# Fitting a minibinder to a single-stranded DNA-binding protein

The binder covers a broad surface of strands and adjoining loops, where aromatic and aliphatic side chains lie among arginines and lysines. This surface belongs to the target, a single-stranded DNA-binding protein from Neoptera. The binder has 82 residues and four helices. All structures and binding outcomes here come from computation, not measurement.

Target sequence: MKVSFLFIGLNHVTLLGRVGGDPQKRGSEDHPVVLFTLATHTNHKYSSGEFIQKTDWHKICVFKPKLRDCVYNYLKKGQRILVNGRISYNEFKDAEERNILTTTIIADNIIFFQ

Starting binder: GHLSESEILRRVMPDWDPNALGAESEDTRRTHERLDREEREAAEAAGGRLTPLQEEILAALPLVPRANRRAIRRLLGVPDDQ

Computed backbone of the complex, before any changes:
């Protein structure tokens, strides 16, 4: 029996920012992933007229083989990039058995500047 | 035998600490501040013209969802033609 999808969602994130530390390769030979952080700076204007700059750090994960290898070999600390990807929520237990919720961006495409 | 992205992340995230990797370290902050200053100085020297970096970002707009293109133009200081 075939089931038609009546509702689908859209999960798309675009980030333009500056790379934090050099990318790290993690996982196993069969299931590798490359991880890095990306800083975005935004300006917030409050209703009072006050203007504040905020920096957010995003955790970026790269699974696609060609993109993963390119990132690991060529991405540099501080480089500006544009990431198109998907937001992902994962839960794990720390050493004290507490649930830690993490938010990551799984990169589908990356544009390297300079 | 394939693991999903979530299964892989649950296995690797406990050992990944962005602070231990220097994401928000003083060295990273100094590097970002230096690069930001260099970009700002280049933009000032360009006297209103786009820098090579800004031209690269603008050229990447077709790869960005249409809804986000106005935000990037605003970030670059490039006005829409209304």

Each round edits the reference, the best binder so far, which changes only when a variant improves on it.

## Round 1

Problem: Up, down, or flat: predicted binding after S6D/H32L/L75A?

Solution: Flat. In binder helix 2, L32 still lies against target R18 and W57 but loses histidine's hydrogen bond to the target V19 backbone. Binder D6 gains a hydrogen bond to target S88, while A75 gives up a faint contact with target L16. These changes may be minor or may cancel.

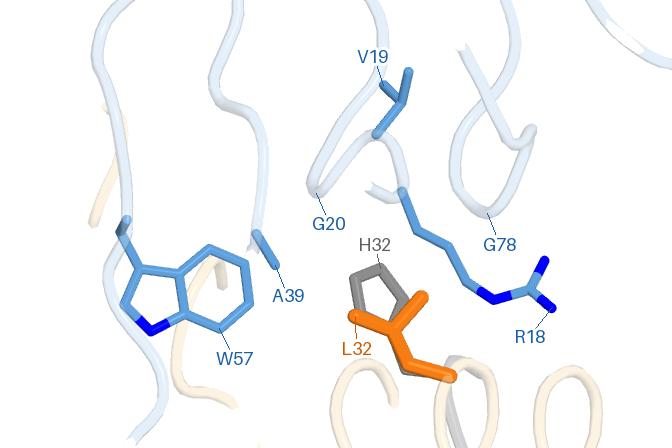
H32L near target R18, V19 and W57, with the old side chain gray, the new one orange and target residues blue. Dashes in these pictures mark polar contacts in a single prediction; the discussion ignores those that don't recur across predictions.

## Round 2

Problem: Might the L21N variant be expected to bind more poorly?

Solution: No; it is predicted to bind better and becomes the reference. This binder loop position trades packing against target Q24 for a hydrogen bond to the target D22 backbone, and binder W16 now hydrogen-bonds to that glutamine. A small amide probably suits this polar patch better than leucine.

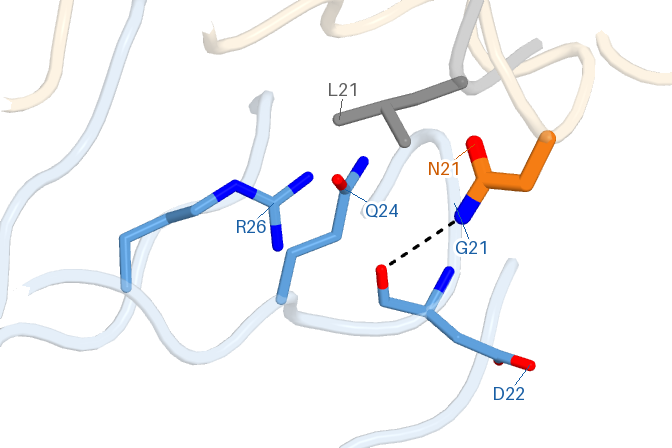
L21N beside target D22 and Q24.

## Round 3

Problem: Briefly, please: what is the expected effect of L35A on binding?

Solution: No effect is expected. Shortening this helix 2 side chain removes packing against target R18 and G78, but its backbone still hydrogen-bonds to the arginine. Leucine's bulk appears dispensable.

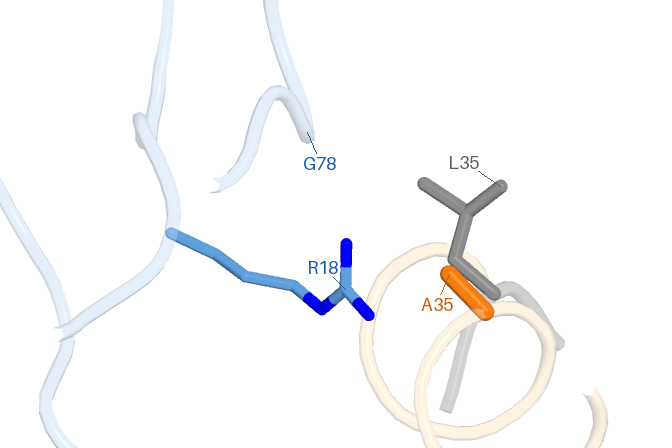
L35A beside target R18 and G78.

## Round 4

Problem: Does modelled binding go up, go down, or stay flat after R10Q?

Solution: It stays flat. In helix 1, binder R10 only grazes target N90, E91 and F92, and glutamine still brushes the last two. There seems to be little interaction to lose.

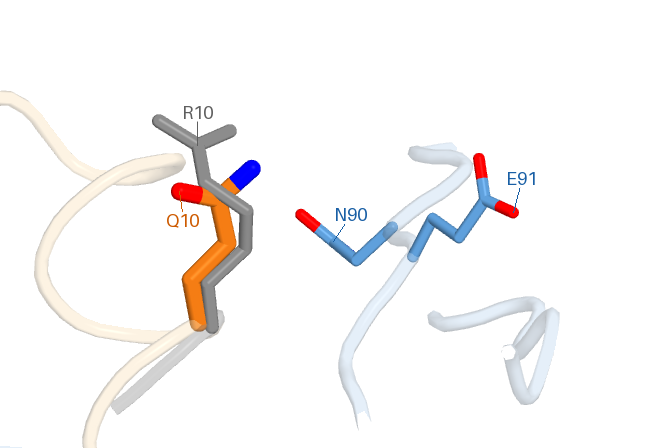
R10Q near target N90 and E91.

## Round 5

Problem: Would poorer binding be expected from R29F/H32Q/E39D?

Solution: Yes, poorer binding is expected. Binder Q32 keeps its contacts with target R18 and V19 but leaves target W57, as does binder position 29, which had only skimmed it. Binder D39 preserves the salt bridges to target R18 and R80. Looser packing around the tryptophan may be responsible, though none of these helix 2 edits is isolated.

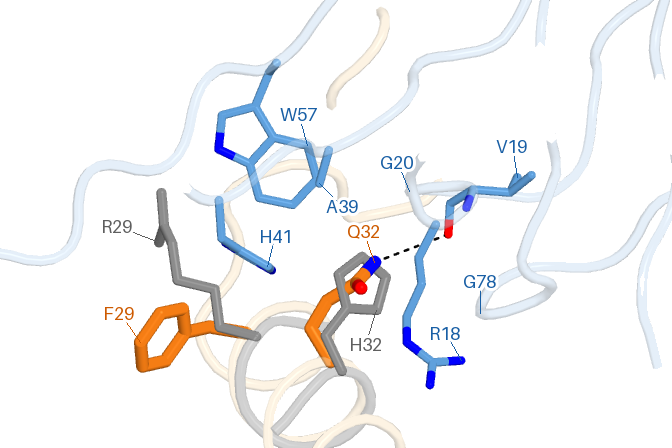
H32Q and R29F with target R18, V19 and W57.

## Round 6

Problem: How is L35I expected to affect binding?

Solution: It is expected to diminish binding. Binder I35 still rests against target R18 and G78, but loses the backbone hydrogen bond that leucine and alanine both made. Isoleucine branches close to the backbone and may shift helix 2 in a way alanine does not.

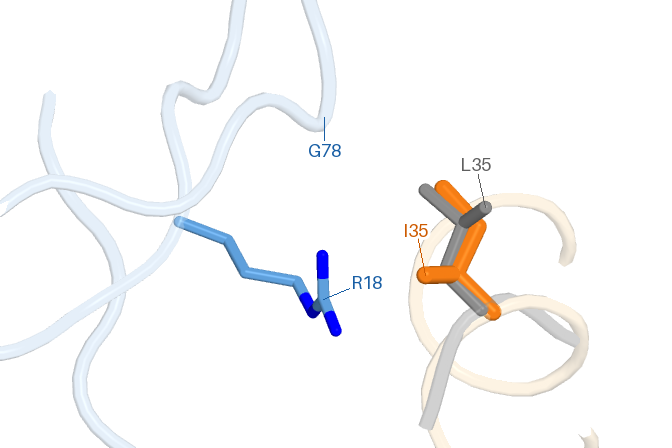
L35I beside target R18 and G78.

## Round 7

Problem: Up, down, or flat: computed binding after E24L?

Solution: Flat. Either side chain at this binder loop position lies against target W57, suggesting that the contact needs some hydrocarbon surface more than a negative charge.

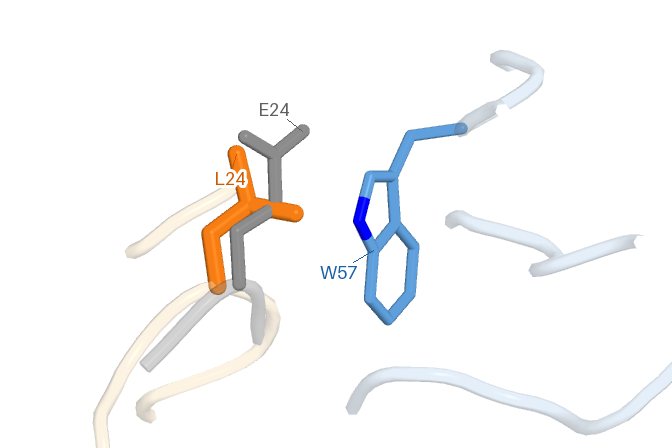
E24L beside target W57.

## Round 8

Problem: Might D17H be expected to weaken binding?

Solution: No; predicted binding is similar. Binder D17, in the loop after helix 1, only brushes target Q24, and histidine finds no lasting partner. Nearby contacts shift, including loss of the hydrogen bond from binder W16 to target Q24, without apparent net cost.

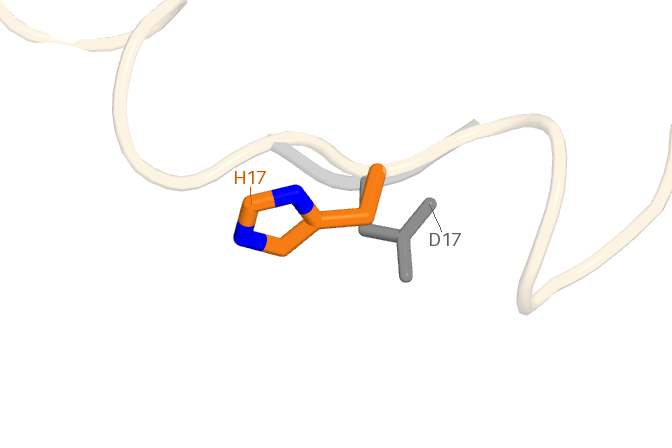
D17H, with no target residue near enough to be drawn.

## Round 9

Problem: A short answer, please: what is the expected effect of D27E/L35F/E39Q?

Solution: It is expected to diminish binding greatly. Binder E27 retains the salt bridge to target K77, but neutral Q39 loses those to target R18 and R80. Binder F35 keeps its packing while losing the backbone hydrogen bond to target R18. Removing an acid beside these arginines is a plausible cause, although the bulky ring may contribute.

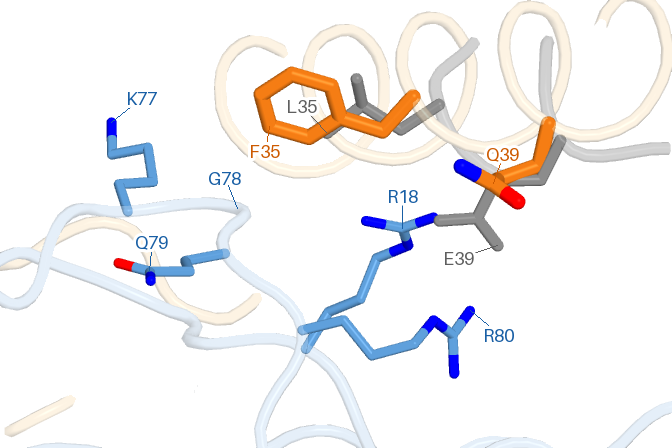
L35F and E39Q with target R18, G78 and R80.

## Round 10

Problem: Is predicted binding up, down, or flat after L9R?

Solution: Down. In helix 1, binder L9 sits against target C61, F63 and N90. Arginine keeps these contacts, reaches target I106 and hydrogen-bonds to target S88 and N90. The gains may not repay placing a charge in a largely nonpolar patch, and binder M13, W16 and A23 also lose contacts.

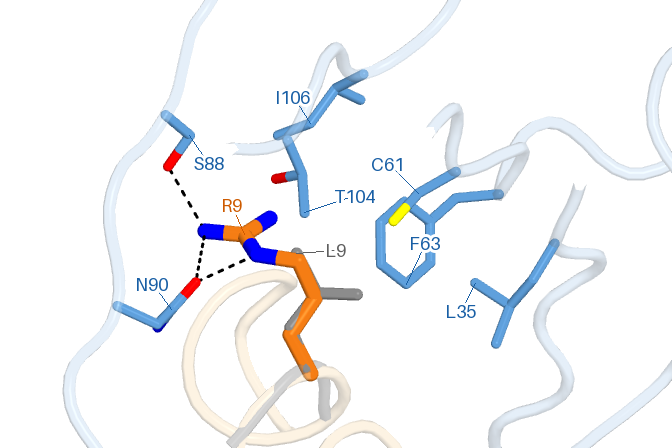
L9R among target C61, F63, S88, N90 and I106.

## Round 11

Problem: Might the H32E variant be expected to bind less well?

Solution: Yes, weaker binding is predicted. Binder E32 hydrogen-bonds to target H41, abandoning target R18, W57 and the V19 backbone. The tolerated leucine variant also lacked that backbone bond, whereas the poorer glutamine variant lost the tryptophan contact, so packing seems to be the more important role here.

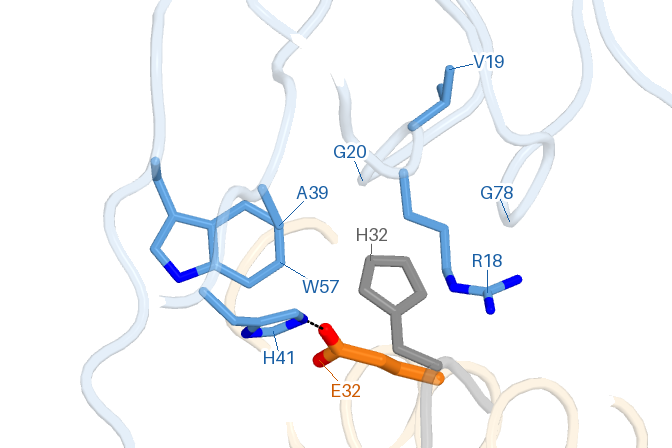
H32E among target R18, V19, H41 and W57.

## Round 12

Problem: Put briefly, what is E5Q expected to do to binding?

Solution: It is expected to have no effect. This helix 1 residue stays against target F63 and I106, while its salt bridge to target R86 becomes a hydrogen bond. The similarly shaped amide seems an adequate substitute.

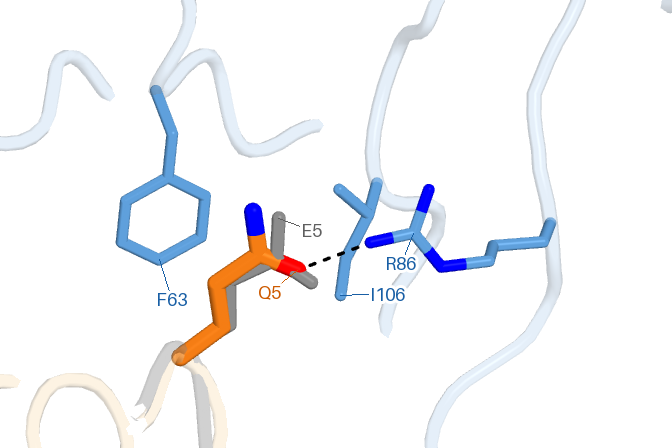
E5Q with target F63, R86 and I106.

## Round 13

Problem: Up, down, or flat: modelled binding after L3Y?

Solution: Flat. Near the binder's amino terminus, tyrosine leans on target H31 as leucine did, though a backbone hydrogen bond to that histidine disappears. This loop position appears to accept either side chain.

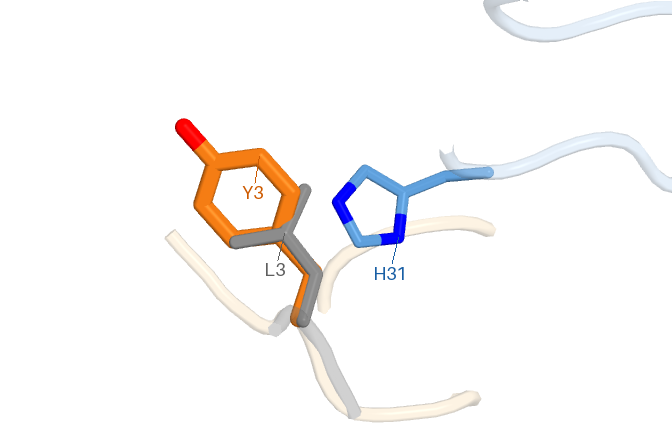
L3Y beside target H31.

## Round 14

Problem: Should we expect the D27T variant to bind more poorly?

Solution: No; similar binding is expected. Threonine removes helix 2's salt bridge to target K77, while binder R29 gains a hydrogen bond to target Q53. Either the bridge contributes little or the new bond offsets its loss.

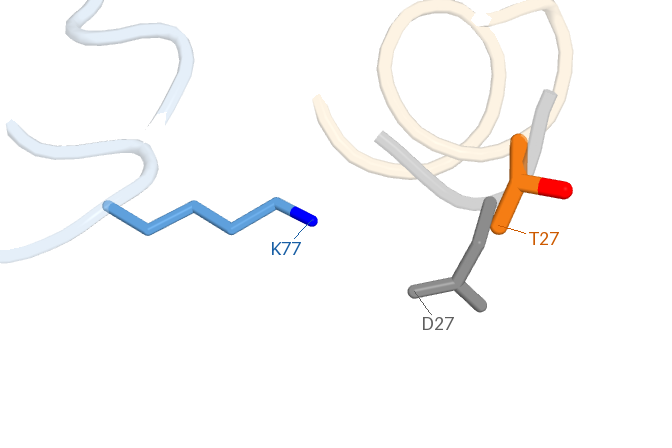
D27T near target K77.

## Round 15

Problem: Kindly keep it short: what is the expected effect of I57Y?

Solution: It is expected to enhance binding, and joins L21N in the reference. In helix 3, isoleucine contacted only target F113. Tyrosine keeps that contact and adds packing and a hydrogen bond with target R80, while binder L76 settles against target L16 and R80. A ring with a polar tip probably suits these aromatic and charged neighbours.

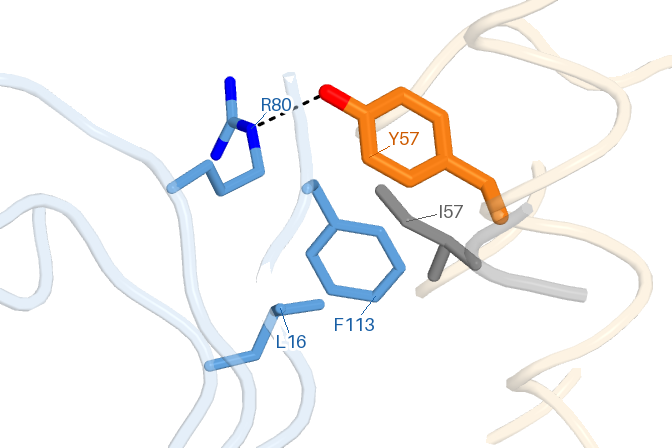
I57Y with target L16, R80 and F113.

## Round 16

Problem: Up, down, or flat: predicted binding after S6D/I72V/D80P?

Solution: Up, and all three edits enter the reference. In helix 1, binder D6 turns glancing contacts into a hydrogen bond to target S88 and packing against target N90, to which binder R10 now hydrogen-bonds. Binder V72 loosens helix 4's contact with target L16, and binder position 80 still has no steady partner. No edit earns sole credit, especially as S6D made the same bond in round 1 without a net gain.

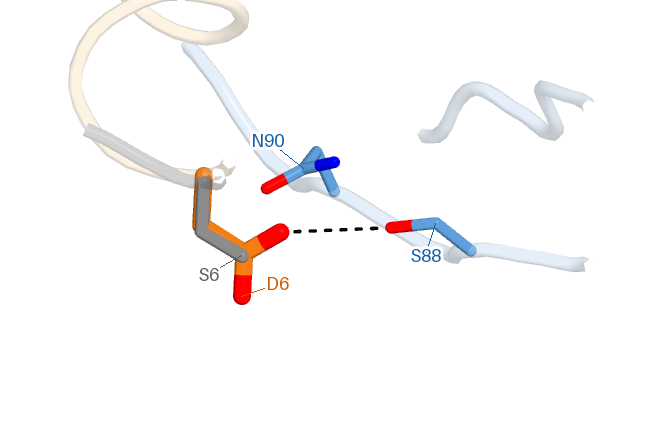
S6D beside target S88 and N90.

## Round 17

Problem: Might A60G be expected to make binding poorer?

Solution: No; predicted binding is similar, so the reference keeps alanine. Without the methyl group that met target F113, this helix 3 position only skims target I111 and F113. That small contact appears to add little.

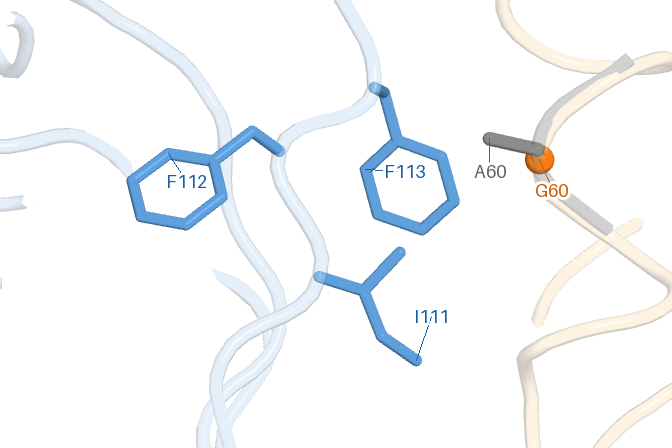
A60G near target I111, F112 and F113.

## The resulting binder

The best design comes from round 16 and carries S6D/L21N/I57Y/I72V/D80P. It is predicted to bind far better than the starting binder, with a confidently modelled interface.

Final sequence: GHLSEDEILRRVMPDWDPNANGAESEDTRRTHERLDREEREAAEAAGGRLTPLQEEYLAALPLVPRANRRAVRRLLGVPPDQ

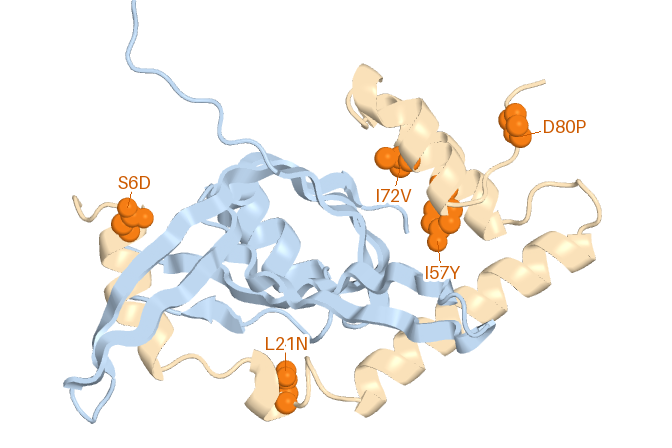
The final complex, with the target pale blue, the binder pale orange and side chains that differ from the start as orange spheres.

## What this target wants

The predictions favor nonpolar packing bordered by well-placed polar groups. On helix 1, that means leucine at binder position 9, against target C61 and F63. Binder I8, V12, M13 and the loop residue W16 extend the packing, though none was edited. The loop does better with asparagine than leucine at position 21.

On helix 2, the predictions favor a residue such as binder H32 that lies against both target R18 and W57. They also appear to favor acids facing target R18 and R80, although binder D36 was never varied and E39 changed only alongside other edits. On helix 3, they favor binder Y57, spanning target R80 and F113. S6D/I72V/D80P is supported only as a set.

The edits to avoid are L9R and H32E, which put charges at packing sites, L35I, which adds branching near the helix backbone, and the combinations R29F/H32Q/E39D and especially D27E/L35F/E39Q. Binder positions 3, 5, 10, 17, 24, 27 and 60 tolerate the single edits tried, with no predicted gain.